# Mutational analysis of a nanobody designed against a glutaredoxin domain-containing protein

Target, a glutaredoxin domain-containing protein from Saccharomycetaceae: MVSQETINHVKDLINEKDVFVASKSYCPYSKAALNTLFTELNVPTSKALVLQVNQLPEGSDIQDALLELTGQRTVPNIYIKGKHIGGNDDLQILKQSGKLEKLLEGILE

Starting nanobody (VHH): QVQLQESGGGLVQPGGSLRLSCAASGSKVRIDLMGWYRQPPGKQREWVATIKYDGSTVYADSVKGRFAISRDNAKNTVYLQMNDLKPEDTAVYYCNAHYGIGMSWGQGTQVTVSS

In silico complex, binder last:
Amino acid sequence: MVSQETINHVKDLINEKDVFVASKSYCPYSKAALNTLFTELNVPTSKALVLQVNQLPEGSDIQDALLELTGQRTVPNIYIKGKHIGGNDDLQILKQSGKLEKLLEGILE
Amino acid sequence: QVQLQESGGGLVQPGGSLRLSCAASGSKVRIDLMGWYRQPPGKQREWVATIKYDGSTVYADSVKGRFAISRDNAKNTVYLQMNDLKPEDTAVYYCNAHYGIGMSWGQGTQVTVSS
């Protein structure tokens, strides 16, 4: 179903910026993750790429590629510095432990 | 807000060529990804090609070898060179841009490939 070219394209997108999020604009968990990253922690938007997959005709193919790469099809699907973080619950756990701010060192400066 | 304006559509015979342009305006923000999509008559909008800021490209299988996407970062403009056009390439062609957490669509330009 998903082509190798699509998988390679998504790999490139994940590494385009310091922060990558596959999101759906109506999803409360996606909204929470974006709020944590961009409002609470002030990650510069210039260092991020957010794809609202519900607003792209290839959005389902992007989710299929992410499933192949990570085992996770669901949104939010979060990468920081090319590393798969997971979903919103994973992000909030990293924040609560203080590890998220450490991971974002150099990005927030 | 980034605004996108497509141009260059028209009527062309099979085997012919067209060059589409899409200019971005309204913000000086870096545009990370620019792309072309198309909506054939009676069908859903489909992805055609994407170009990153560094010039790297990716194409849908149906257009590989016939279409070439390029961009001029100084002008915030993306182009689609369409060669060897076929009747199935008939569609409204839409420009798309991603810039950080934002995204914009153009209003579209009609391409008709007909004898």

The site spanned a target helix (E5, H9, L13, E16), a hydrophobic strand (L49, V50, L51) and adjoining loops (K17, L56, P57, E58). The binder's CDR1 and CDR2 faced the helix, CDR3 lay against the strand, and the framework covered target P57 and E58. Numbering is sequential along each chain and follows no antibody scheme.

All structures and outcomes were computed, and binding was never measured. Each round made one mutation in the template, the best design up to that point.

## 1. H98I

Binder H98, in CDR3, rested against target L51 and L56. Its replacement by isoleucine was predicted to impair binding, and the template was kept. The variant could not be placed reliably on the target, suggesting that hydrophobicity alone did not satisfy this leucine surface.

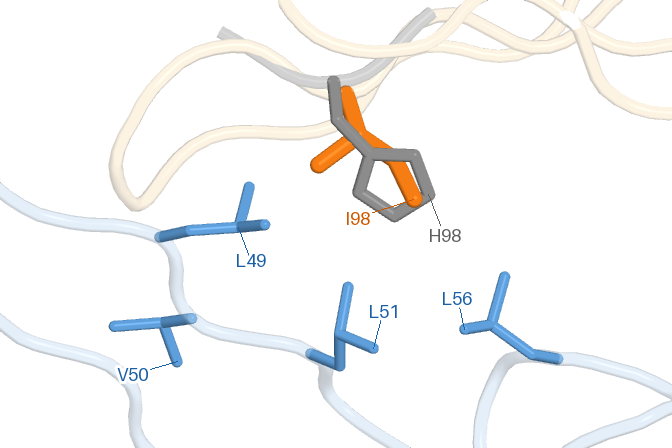
H98I, with the old side chain in gray, the new one in orange and target L49, V50, L51 and L56 in blue. These views use one predicted model apiece and draw its polar contacts as dashes; only those that persist from model to model count as bonds in the text.

## 2. H98T

The same histidine, beside target L51 and L56, was changed to threonine. Predicted affinity fell, and no dependable binding mode emerged. Like isoleucine, threonine branches close to the backbone and may have been a poor substitute for a flat ring.

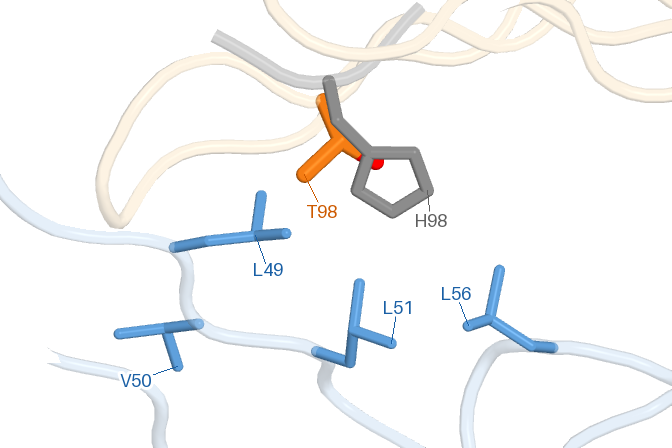
H98T beside target L49, V50, L51 and L56.

## 3. M103Q

Glutamine replaced binder M103, a CDR3 residue in contact with target Q55. The calculation disfavored the mutation and left the binder's position uncertain. The two side chains are similar in length, so added polarity was a possible cause.

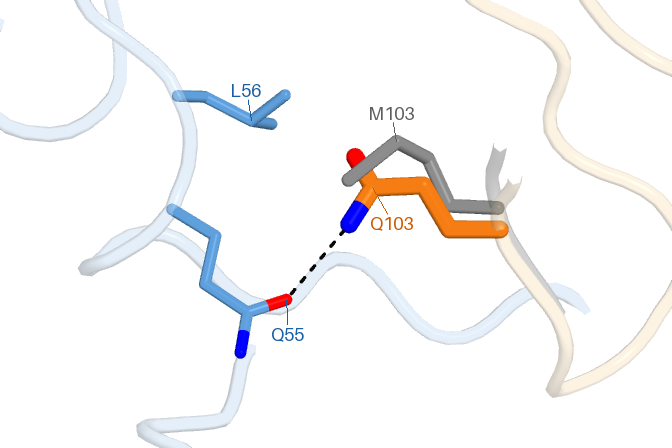
M103Q near target Q55 and L56.

## 4. V58H

Binder V58, in CDR2, lay against target E5 and H9 and was mutated to histidine. Predicted binding was essentially unchanged, so the template stayed. H58 touched target N8 and H9 and hydrogen-bonded to D12, while binder W47 and K52 gained packing against target H9 and E16, respectively. However, the backbone hydrogen bond from binder G100 to target V50 disappeared, which may have offset these gains.

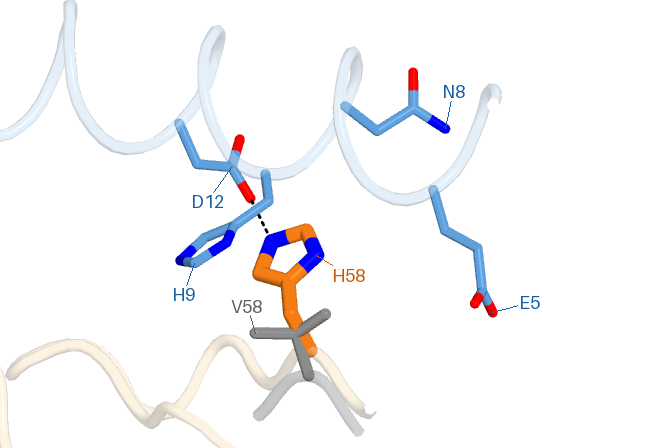
V58H with target E5, N8, H9 and D12.

## 5. H98Y

Tyrosine was introduced at binder H98, over target L51 and L56. The variant was inferior by the score and had no well-defined placement. A larger ring thus served no better than the branched residues in replacing histidine, whose particular size and polarity probably mattered.

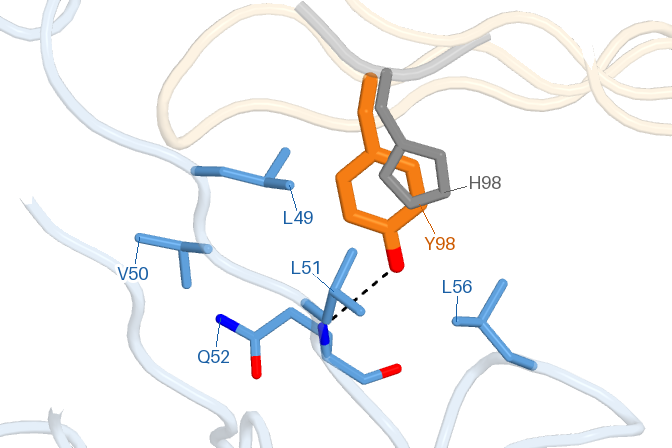
H98Y among target L49, V50, L51, Q52 and L56.

## 6. G100M

Binder G100, in CDR3, formed a backbone-to-backbone hydrogen bond with target V50 and was changed to methionine. Predicted affinity fell sharply. No reliable complex was obtained, but glycine plausibly allowed a close approach or backbone conformation that a long side chain prevented.

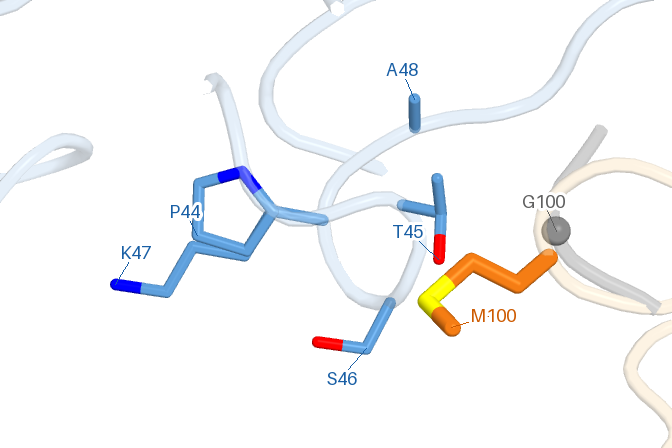
G100M laid onto the template's pose, with target P44, T45, S46, K47 and A48.

## 7. Y99W

Binder Y99, in CDR3, had no persistent target contact and was replaced by tryptophan. The calculation showed no clear preference, and the mutation was not adopted. W99 likewise found no steady partner, consistent with a minor role at the interface. Elsewhere, binder V58 lost contact with target E5.

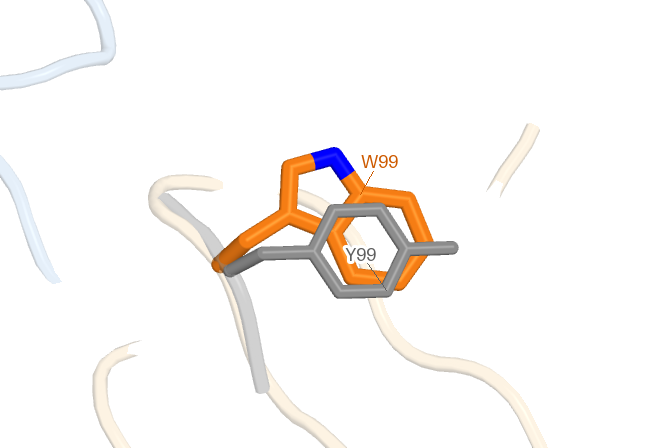
Y99W, with no target residue near enough to be drawn.

## 8. G100H

Histidine replaced binder G100, the backbone partner of target V50. Predicted binding was reduced, and the arrangement of the complex was uncertain. Together with G100M, this suggested little tolerance for bulk here, whether polar or hydrophobic.

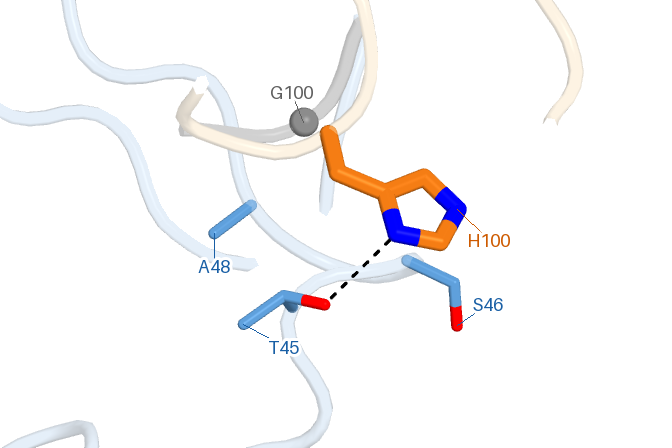
G100H near target T45, S46 and A48.

## 9. D54R

Binder D54, in CDR2, made no steady contact with the target and was mutated to arginine. The change was predicted to improve binding greatly, and the variant became the template.

R54 had no stable partner either, so direct contacts did not explain the gain. Binder K52 exchanged its salt bridge to target E16 for a hydrogen bond to H9 and packing against D12, and framework R45 reached target P57. Reversing the charge may have made CDR2 more compatible with the acidic helix bearing D12 and E16.

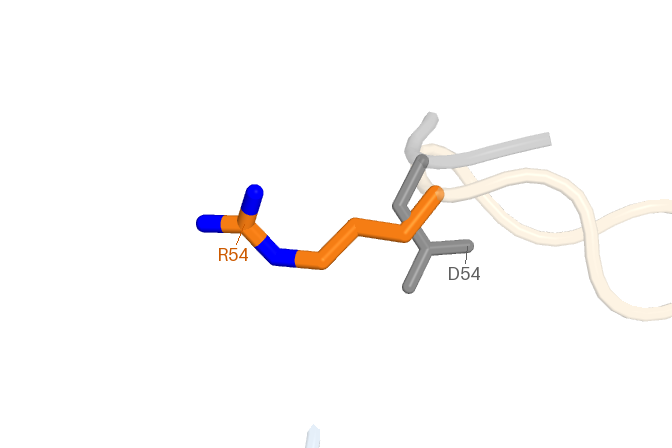
D54R, with no target residue within drawing range.

## 10. D32S

Binder D32, in CDR1, formed a salt bridge with target K17 while lying near the like-charged E16. Serine in its place was strongly disfavored by the calculation, and the variant could not be positioned with confidence. The attraction to K17 probably outweighed any repulsion from E16.

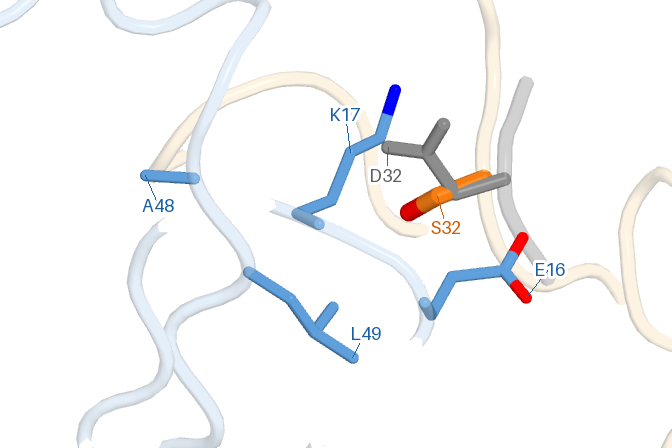
D32S with target E16, K17, A48 and L49.

## 11. V58A

Binder V58, which touched target E5 and H9, was shortened to alanine. Predicted affinity rose, making D54R/V58A the template. A58 kept the contact with H9 but not that with E5. Since the larger histidine had been tolerated, simple crowding was an incomplete explanation, although a methyl group may have let CDR2 settle more comfortably on the helix.

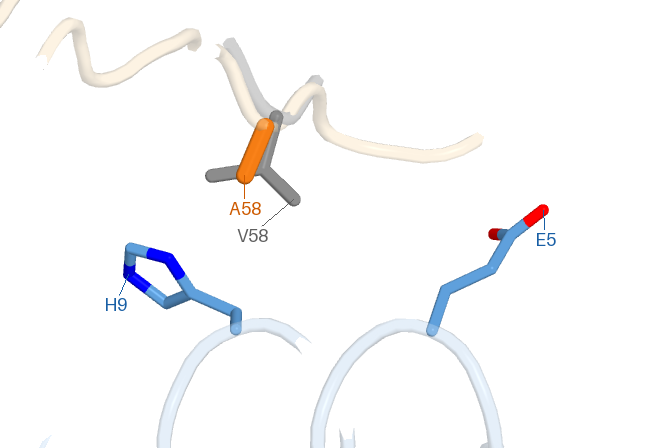
V58A beside target E5 and H9.

## 12. R54S

In the current template, binder R54 formed a salt bridge with target E16. Mutation to serine greatly reduced predicted binding, and arginine was retained. S54 had no lasting target contact, and binder K52 also lost its salt bridge to target D12. Both losses pointed to a role for charge pairing along the helix in this template.

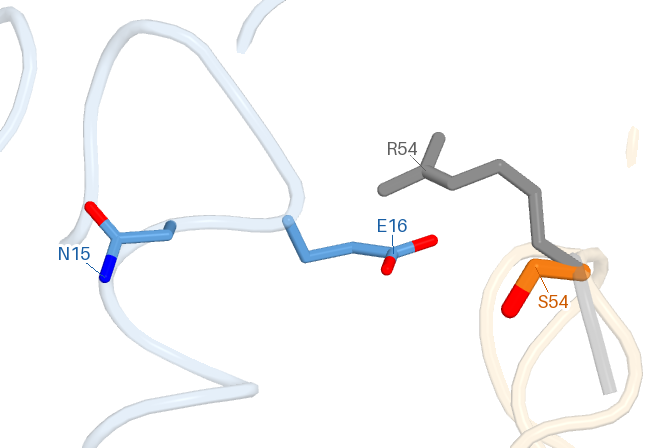
R54S near target N15 and E16.

## 13. H98Y

Tyrosine was tested again at binder H98, which still contacted target L51 and L56, now in the D54R/V58A background. This variant was far inferior by the score and again lacked a reliable placement. The CDR2 changes had apparently not relaxed the preference for histidine.

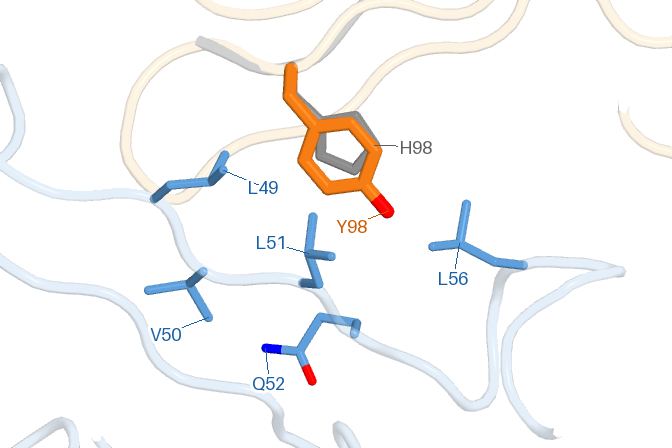
H98Y with target L49, V50, L51, Q52 and L56.

## 14. L33F

Binder L33, in CDR1, sat against target L13 and L49 and was enlarged to phenylalanine. The mutation was predicted to impair binding severely. F33 touched the same leucines, but three binder residues lost interactions: R45 with target P57, K52 its hydrogen bond to H9, and H98 with L51. The ring may have acted as a wedge, disturbing both sides of the interface.

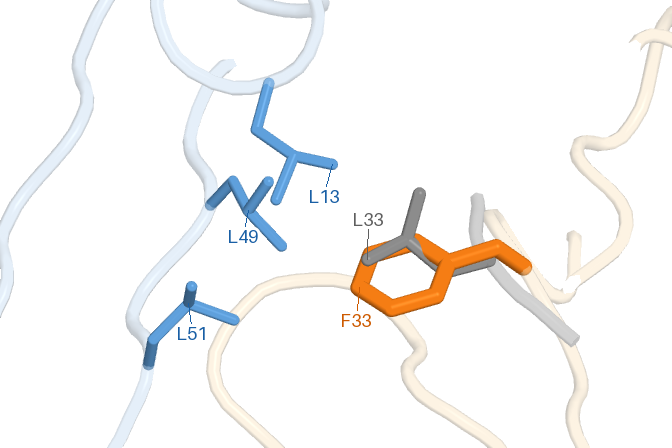
L33F among target L13, L49 and L51.

## 15. K52H

Binder K52, in CDR2, hydrogen-bonded to target H9, lay against D12 and L13, and formed a salt bridge with D12. With histidine here, predicted binding was improved, and K52H/D54R/V58A became the template.

H52 contacted the same three residues and hydrogen-bonded to both H9 and E16. Binder S56 gained a hydrogen bond to target D12, and binder D61 was no longer close to the like-charged target E5. A shorter side chain may have allowed hydrogen bonds that more than repaid the lost salt bridge.

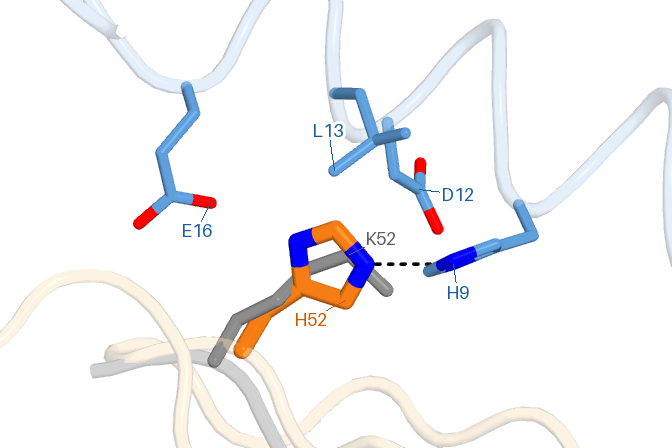
K52H with target H9, D12, L13 and E16.

## 16. R54S

Binder R54, which had no steady target contact alongside H52, was again changed to serine. Predicted binding was about the same, and the template kept arginine. S54 also lacked a regular partner. The contrast with round 12 suggested that arginine's value depended on its neighbors, as this time there was no salt bridge to lose.

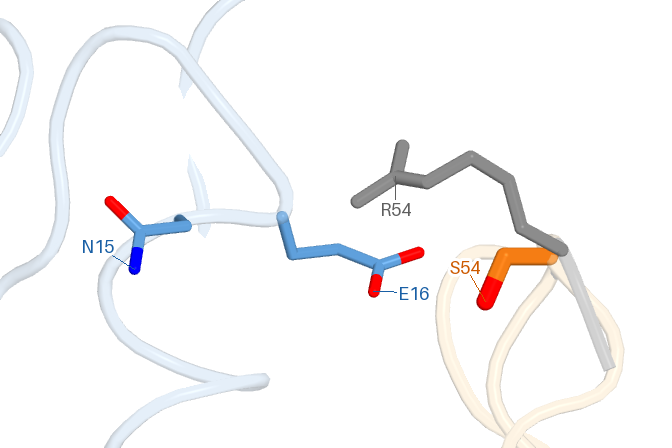
R54S beside target N15 and E16.

## 17. H52S

Serine replaced binder H52, which touched target H9, D12 and L13 and hydrogen-bonded to H9 and E16. The calculation favored the mutation, and it was carried forward.

S52 kept only the hydrogen bond to E16. Binder T50 switched from packing against target H9 to hydrogen bonding with it, and binder R54 gained packing and a backbone hydrogen bond with target E16. Binder D32 no longer lay close to E16, while binder L33 lost contact with target L49. The progression from lysine through histidine to serine suggested that a smaller polar residue let the surrounding loop engage the helix.

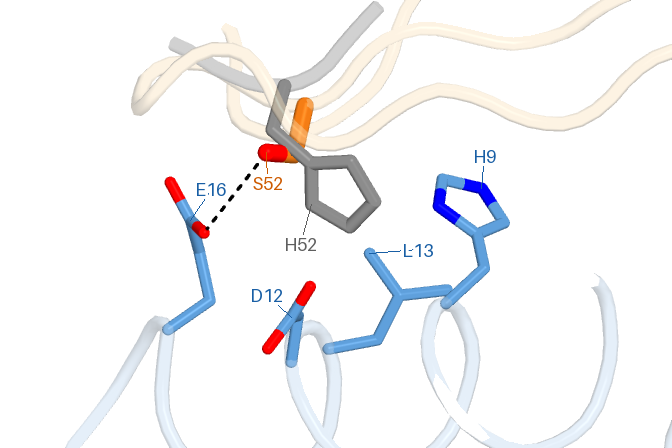
H52S with target H9, D12, L13 and E16.

## Final design and interface preferences

The best design, K52S/D54R/V58A relative to the starting nanobody, was far superior to it by the score and had a confidently modelled interface.

Final sequence: QVQLQESGGGLVQPGGSLRLSCAASGSKVRIDLMGWYRQPPGKQREWVATISYRGSTAYADSVKGRFAISRDNAKNTVYLQMNDLKPEDTAVYYCNAHYGIGMSWGQGTQVTVSS

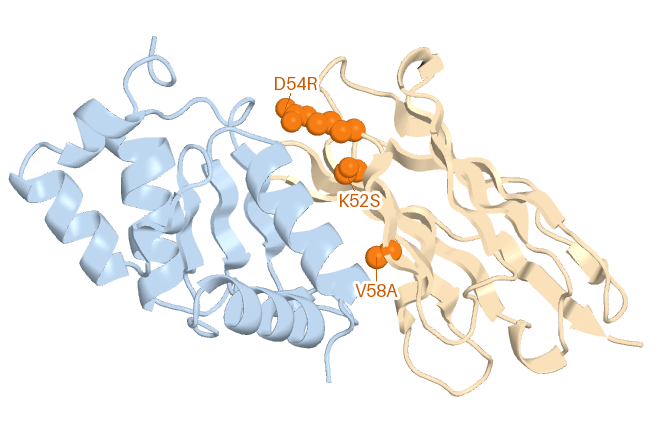
The final complex, with the target in pale blue, the binder in pale orange and the side chains of K52S/D54R/V58A as orange spheres.

All retained mutations lay in CDR2, the loop facing the acidic helix. In the final model, binder T50 and S56 hydrogen-bonded to target H9, S56 also to D12, and S52 and the backbones of Y53 and R54 to E16. Binder R30 and K64 formed salt bridges with target E16 and E5, respectively. Farther along the site, binder I101 lay against target F38, T45 and V50, and framework Y37, R45 and W47 covered the target's P57 and E58 loop. Many of these positions were never mutated, so their individual contributions remain unknown.

Among the binder positions tested, the predictions favor a small hydrogen-bonding residue at 52, alanine at 58, and arginine over aspartate at 54, where serine matched arginine only alongside H52. They also favor keeping an acid at 32 opposite target K17, leucine at 33 against L13, histidine at 98 on the leucine surface, and glycine at 100 for backbone pairing with V50. They disfavor added bulk at 33 or 100, branched residues or tyrosine at 98, loss of the charge at 32 and, at least in the starting design, glutamine in place of M103.